# Mutating a minibinder against an Ig-like domain-containing protein

The target is an Ig-like domain-containing protein from jawed vertebrates (Gnathostomata).

Target sequence: MFLWVWVLQVCEGSNGSSFTLQPEDRVVVAGHPVTLSCAVAGYHGIVLWTKDGLGLGVEKQLPGFPRYSIVGDHAAGEYSLRIEKAELIDDAVYECQATHVALRSQPARLTVLSKSCILYMQL

Starting binder sequence: SEEEEDEALLNMKDGQAIGVSFPDDDEEIEIFLTRIGDEVKILLPNGSIVTFPVEEYRRQLLAGSVSPKEQLKRLLIKLNRESQQ

Structure prediction before any mutation:
Amino acid sequence: MFLWVWVLQVCEGSNGSSFTLQPEDRVVVAGHPVTLSCAVAGYHGIVLWTKDGLGLGVEKQLPGFPRYSIVGDHAAGEYSLRIEKAELIDDAVYECQATHVALRSQPARLTVLSKSCILYMQL
Amino acid sequence: SEEEEDEALLNMKDGQAIGVSFPDDDEEIEIFLTRIGDEVKILLPNGSIVTFPVEEYRRQLLAGSVSPKEQLKRLLIKLNRESQQ
Repeated sequence: MFLWVWVLQVCEGSNGSSFTLQPEDRVVVAGHPVTLSCAVAGYHGIVLWTKDGLGLGVEKQLPGFPRYSIVGDHAAGEYSLRIEKAELIDDAVYECQATHVALRSQPARLTVLSKSCILYMQL
Repeated sequence: SEEEEDEALLNMKDGQAIGVSFPDDDEEIEIFLTRIGDEVKILLPNGSIVTFPVEEYRRQLLAGSVSPKEQLKRLLIKLNRESQQ
């Protein structure tokens, strides 16, 4: 006998959270801004970005990383990493972590192209 | 020389980046290519990235009766216009 309990889904928020956006690999020319996406629906806890495994901080402004900031509508669970005027030192692997729910994004490689190392051609 | 440019485009080395520019209608288009491992990544003006396996990239450039440089121009015009739709 199958018993369907339709009201079992009243408390849908069992673990509740998952990424609605994860960072993806990006390429940027040095001097240009870039944003690595991260969003976790309904999440209002701490989001930690890491750069090659190094935690960048948890506040909207990141001490020690003046060109980096966390942007987006935090009420909507958006915690994207913005890097102003990309430099070669920004070439790294990044992860976004929603620490209160133990979520870890896929790794994303940021590749920074140096204008001085680019071979230019007119086609 | 044209031969040196064709060679550089066909045989991009791992880690190499090439910036190309060309007119399309009344606009000057600037696109960047980079090789990372066995892939070539093309950074389009709208910020999107198109990725080819290196062998497919080479095949695209060698597919016609025109030079690799002209073939690349045709490919990039197509990709750029598609990215705007």

All structures here are predicted, and every effect on binding is computed from them rather than measured.

## Strand 1 of the binder

The P23Q design shows essentially unchanged predicted binding. Glutamine frees the backbone from proline's ring and adds a polar amide in strand 1, but the binder cannot be placed reliably on the target with either residue. The starting design remains the parent sequence.

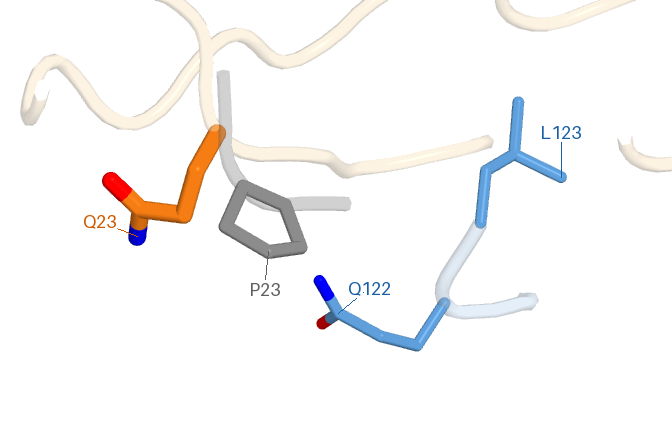
P23Q near target Gln122 and Leu123, with the old side chain in gray, the new one in orange and target residues in blue. Dashes in these pictures mark polar contacts in a single prediction; the text follows the consensus of the predictions, so the two can differ.

S21Y likely makes the binder neither tighter nor looser than the parent sequence. A large aromatic replaces a small serine in the same strand, yet there is still no dependable binding mode from which to read contacts. Ser21 stays.

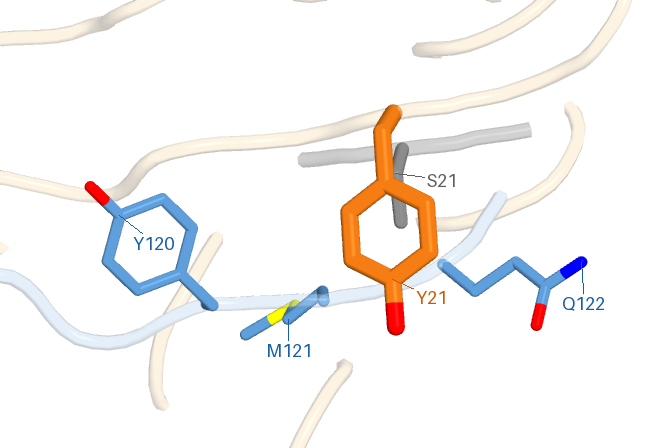
S21Y with target Tyr120, Met121 and Gln122.

## Across the binder's strands

The predicted effect of G47E on binding is strongly favorable. The complex now has a defined arrangement, in which binder Glu47, in strand 4, forms a salt bridge with target Arg82 and hydrogen bonds through its backbone to target Arg26. Glycine has no side chain to offer these basic residues, so the new carboxylate plausibly anchors the binder. G47E joins the parent sequence.

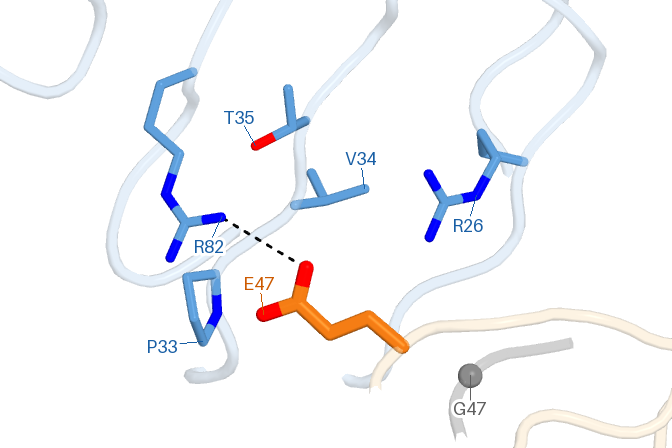
G47E with target Arg26, Pro33, Val34, Thr35 and Arg82.

The S21V design shows reduced predicted binding. Binder Ser21 pairs with the backbone of target Met121 and Leu123, and hydrogen bonds to target Gln122 through both backbone and side chain. Valine keeps the backbone bonds but has no hydroxyl, and the bond from binder Glu28 to target Gln122 also disappears. Serine seems to support a small polar network, and it is retained.

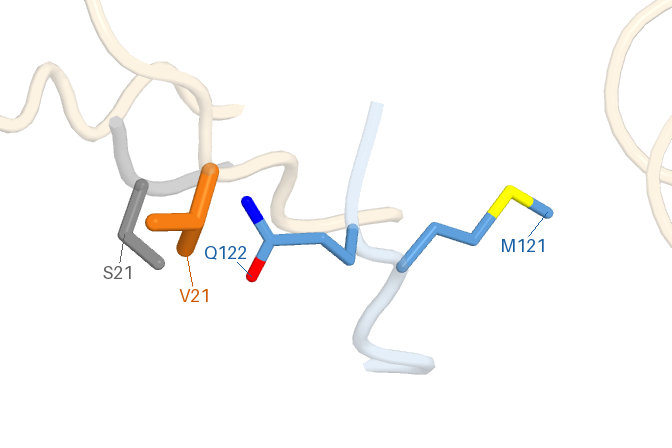
S21V beside target Met121 and Gln122.

L43E is predicted to make a far looser binder. Leu43, in the binder's strand 3, rests against target Val27 and Val28, whereas the glutamate design has no well-defined position on the target. The likely cost is pressing a charge against a nonpolar surface.

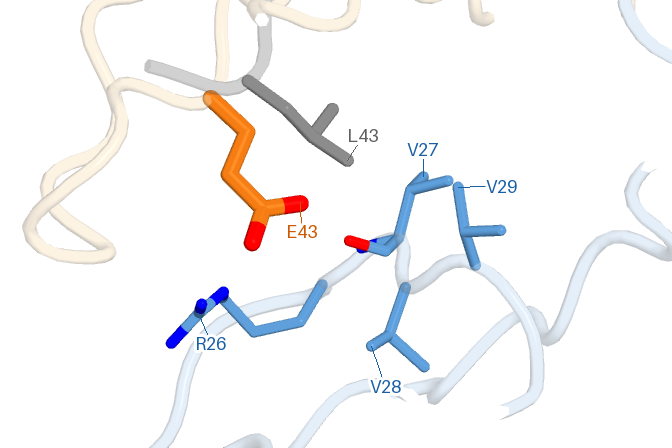
L43E with target Arg26, Val27, Val28 and Val29.

The computed effect of F32L is severely detrimental. Binder Phe32 projects from strand 2 into a patch formed by target Val29, Ile118 and Tyr120, and with leucine the whole docking becomes uncertain. Hydrophobicity alone appears insufficient here, where the reach and flat face of the ring probably matter.

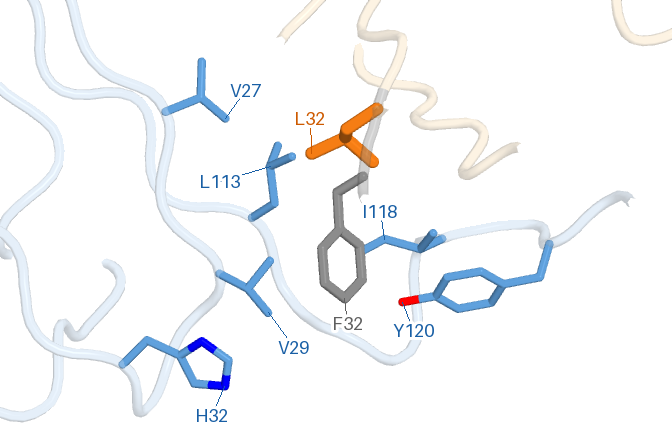
F32L among target Val29, His32, Ile118, Tyr120 and their neighbors.

## Around target Met121 and Leu123

The L9F design shows weaker predicted binding and is set aside. Leu9, in the binder's first helix, touches target Met121, and phenylalanine keeps that contact while also reaching target Leu123. The contacts do not explain the decline, a reminder that touching more of the target need not help.

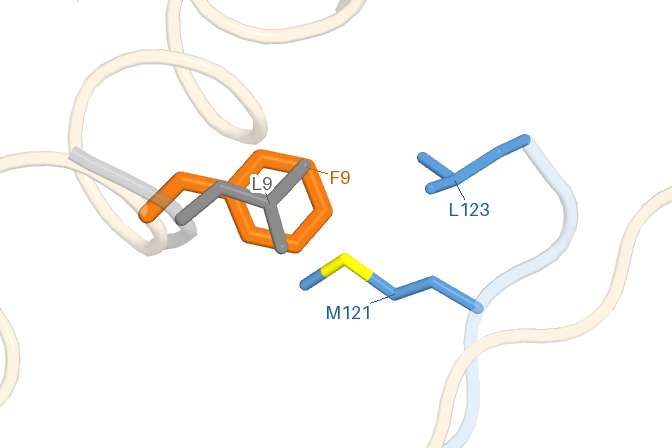
L9F near target Met121 and Leu123.

V20L is expected to make the binder tighter than the parent sequence. In strand 1, binder Val20 contacts only target Leu123, while the longer leucine spans both it and Met121. Covering these nonpolar side chains apparently outweighs the contacts lost between binder Ile36 and target Thr111, and between binder Leu72 and target Leu123. The parent sequence becomes G47E+V20L.

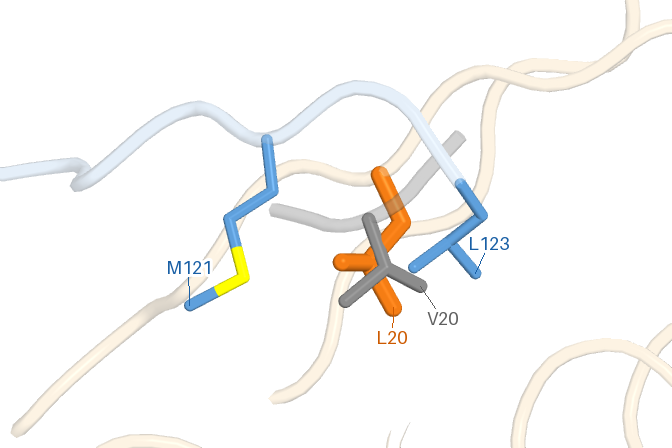
V20L beside target Met121 and Leu123.

## Around target Val27 and Val29

The modelled effect of L43W is strongly detrimental. Binder Leu43 lies against target Val27 in the current parent sequence, but with tryptophan no reliable complex emerges. The indole may be too bulky for the space, which suggests that this site cares about shape as well as polarity.

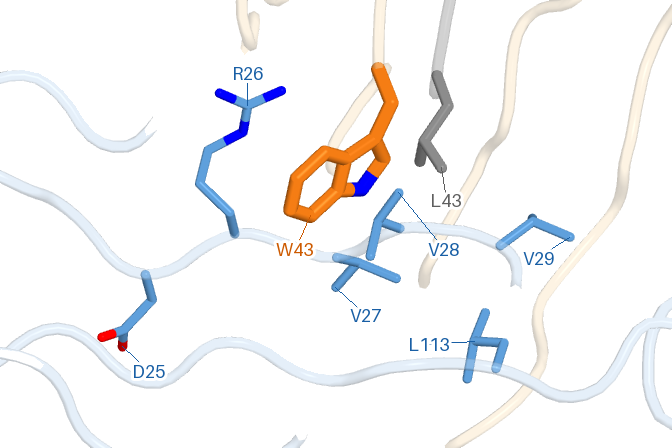
L43W with target Asp25 through Val29 and Leu113.

The F32V design shows reduced binding in the prediction. Binder Phe32 now contacts target Val29, His32, Ile118 and Tyr120, whereas valine only grazes target Val29 and Leu113. The salt bridge from binder Glu47 to target Arg82 is lost too. As with leucine, a smaller side chain seems to leave the patch underfilled, so Phe32 stays.

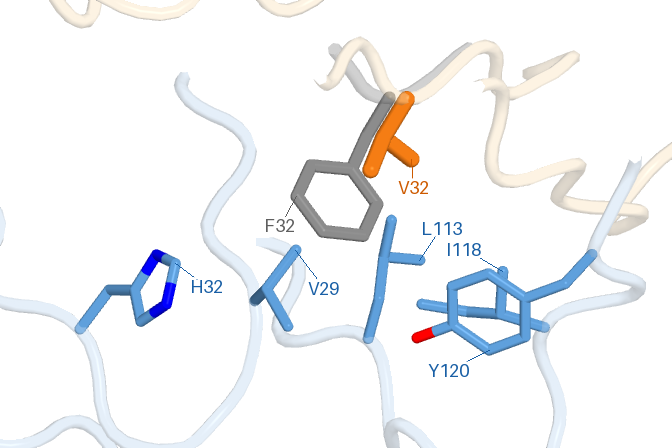
F32V with target Val29, His32, Leu113, Ile118 and Tyr120.

## Strands 1, 2 and 4

S21W is predicted to loosen binding greatly. Tryptophan preserves the backbone pairing with target Met121 and Leu123, but merely leans on target Gln122 where serine hydrogen bonds to it. Binder Glu28 also loses its bond to that glutamine, and binder Phe32 loses touch with target His32.

Elsewhere, binder Glu47 trades its backbone bond to target Arg26 for a salt bridge, and binder Leu72 regains target Leu123, without rescuing the design. As with valine, the loss of polar contacts around target Gln122 is a plausible cause, perhaps aggravated by bulk.

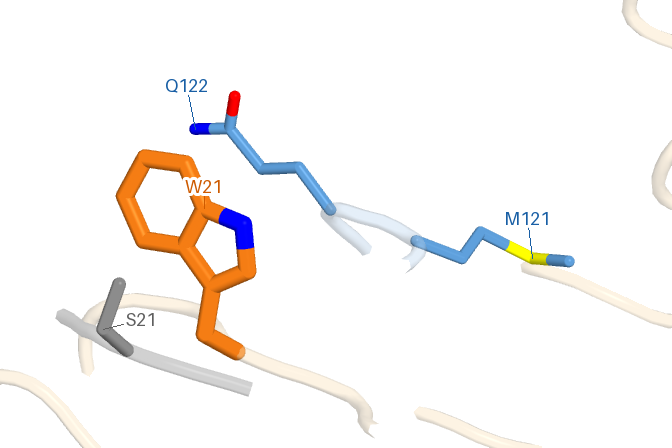
S21W beside target Met121 and Gln122.

The predicted effect of E47Y is highly unfavorable. Binder Glu47 provides the salt bridge to target Arg82 and a backbone bond to target Arg26, and with tyrosine the binder's placement becomes unreliable. A neutral phenol can hydrogen bond, but it apparently cannot stand in for the charge.

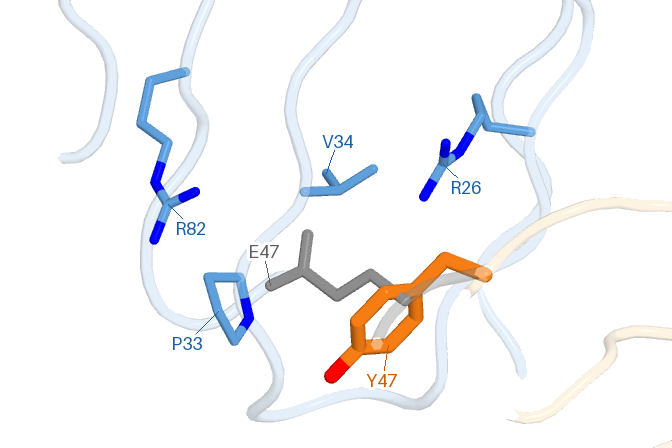
E47Y with target Arg26, Pro33, Val34 and Arg82.

The G19L design shows sharply reduced predicted binding. Binder Gly19, in strand 1, makes main-chain hydrogen bonds with target Leu119 and Met121, as neighboring strands do in a sheet. Leucine leaves no convincing complex, probably because its side chain obstructs the close approach of the two backbones.

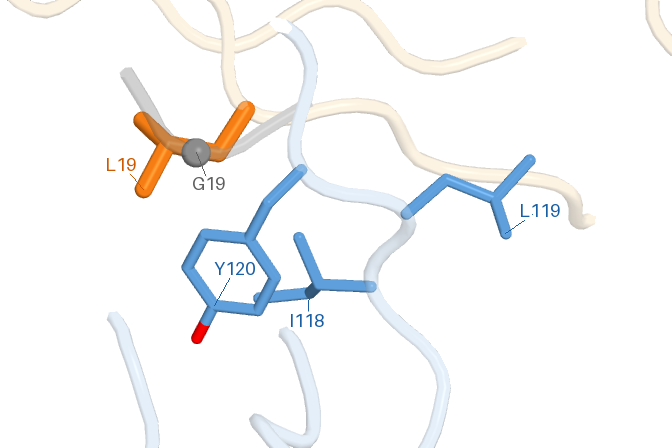
G19L near target Ile118, Leu119 and Tyr120.

T34V likely leaves the binder about as tight as the parent sequence. Threonine and valine have nearly the same shape, and at this strand 2 position both contact target Val27 and Leu113. The hydroxyl therefore seems to matter little, and the mutation is not carried forward.

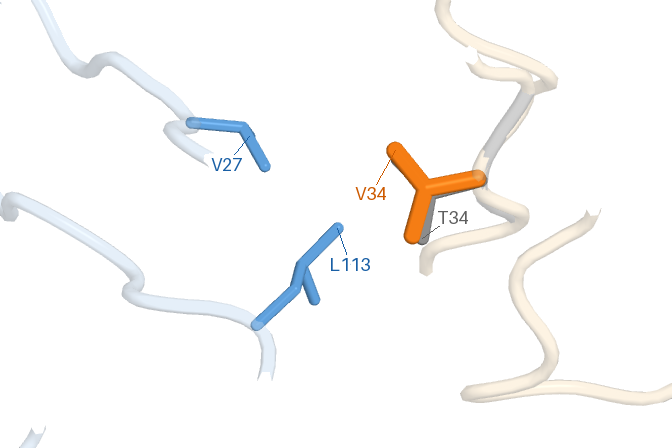
T34V with target Val27 and Leu113.

The computed effect of E47L is strongly detrimental. In place of glutamate's defined contacts with target Arg26 and Arg82, leucine gives no trustworthy binding mode. Glycine, tyrosine and leucine have now all behaved this way at binder position 47, which points to the carboxylate as the important feature.

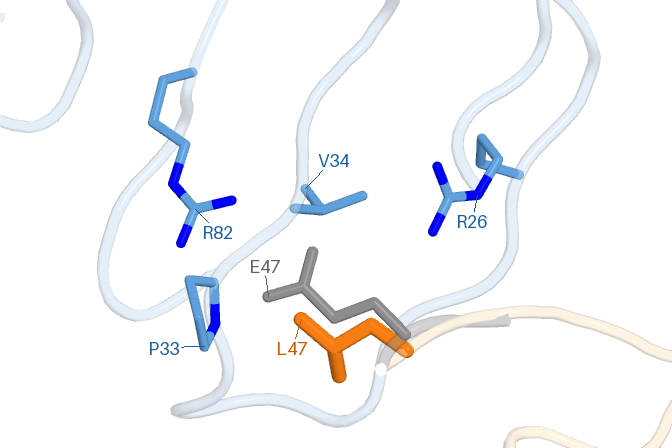
E47L laid onto the parent sequence's pose, with target Arg26, Pro33, Val34 and Arg82.

## Along target Arg26 to Val28

The I49Q design shows improved predicted binding. Binder Ile49, in strand 4, sits against target Arg26. Glutamine maintains that contact and adds a hydrogen bond to the backbone of target Val27, something a hydrocarbon side chain cannot do and the probable source of the gain. The parent sequence becomes G47E+V20L+I49Q.

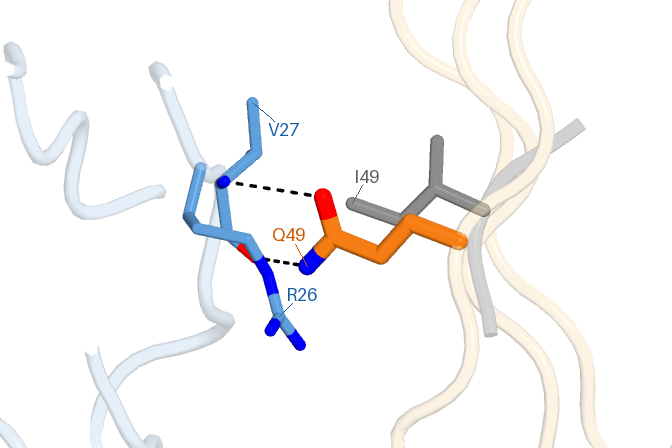
I49Q beside target Arg26 and Val27.

L43K is expected to make a much looser binder. The complex is still defined, but lysine contacts target Val28 instead of the Val27 that binder Leu43 touches. Its aliphatic stem can pack, though the charged tip presumably suits these valines poorly. Leucine has now fared much better here than either charge or a large aromatic.

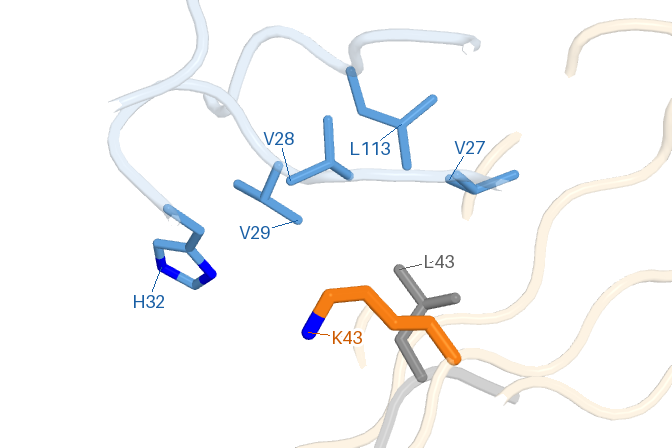
L43K with target Val27, Val28, Val29, His32 and Leu113.

## The end of the target chain

The predicted effect of L20Y is very unfavorable. Tyrosine still touches target Met121 and Leu123, as leucine does, but its neighbors suffer. Binder Ser21 loses its backbone bonds to target Met121 and Gln122, and binder Ile18 loses contact with target Leu119, although binder Ala17 picks up target Ile118. The ring seems to disturb the strand pairing, making leucine the best fit of the three sizes tried.

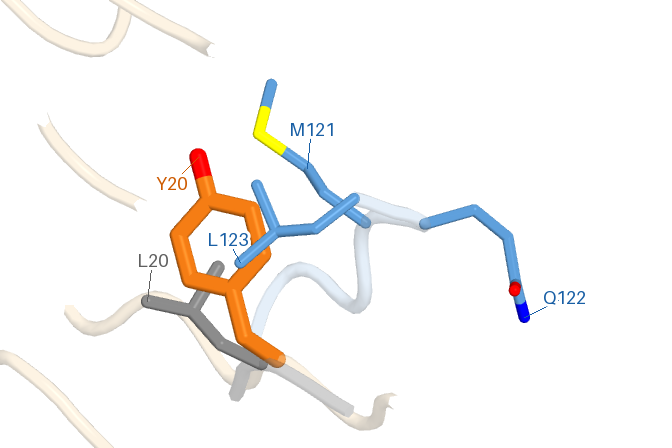
L20Y with target Met121, Gln122 and Leu123.

The P23S design shows about the same predicted binding and is not kept. Binder Pro23 only brushes target Gln122 and Leu123, and serine makes no persistent contact, which fits a peripheral position. The side-chain bonds from binder Ser21 and Glu28 to target Gln122 also vanish at no clear cost. Their loss alone therefore probably does not explain S21V and S21W, where side-chain shape may also count.

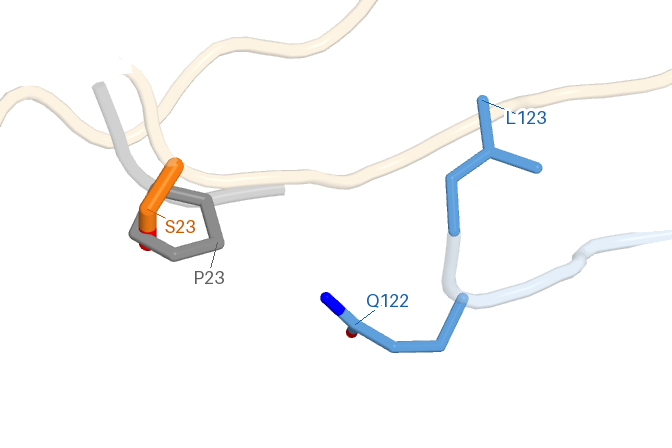
P23S near target Gln122 and Leu123.

## The interface as a whole

The best design is V20L+G47E+I49Q, which is predicted to bind far better than the start and has a confidently modelled interface.

Final binder sequence: SEEEEDEALLNMKDGQAIGLSFPDDDEEIEIFLTRIGDEVKILLPNESQVTFPVEEYRRQLLAGSVSPKEQLKRLLIKLNRESQQ

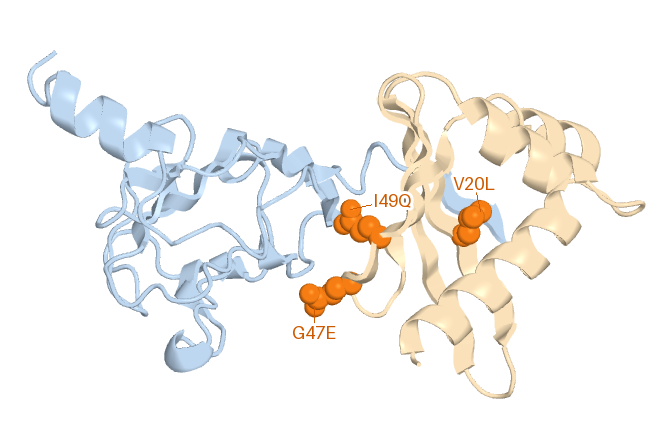
The whole final complex, with the target in pale blue, the binder in pale orange and the side chains changed by V20L+G47E+I49Q as orange spheres.

The predictions favor a binder that lays a strand along target Leu119 to Leu123, pairing through the backbones of binder Ala17, Gly19 and Ser21. That strand does best with glycine at 19, serine at 21 and a medium-sized aliphatic, leucine, at 20. Around it, binder Glu5, Leu9 and Ile18 cover target Met121, while binder Phe22, Lys69 and Lys73 surround target Leu123.

On the target's nonpolar surface, the favored binder residues are an aromatic Phe32, against target Val29, His32, Ile118 and Tyr120, and an uncharged, moderately sized Leu43, against target Val27. Strand 4 calls for polar chemistry. Binder Glu47, opposite target Arg82, brings the largest predicted gain, and binder Gln49 adds an amide that reaches the backbone of target Val27.

Binder positions 23 and 34 tolerate the mutations tried. The predictions argue against removing the acid at 47, shrinking the side chain at 32, placing a charge or tryptophan at 43, or adding further bulk at 9, 19, 20 or 21.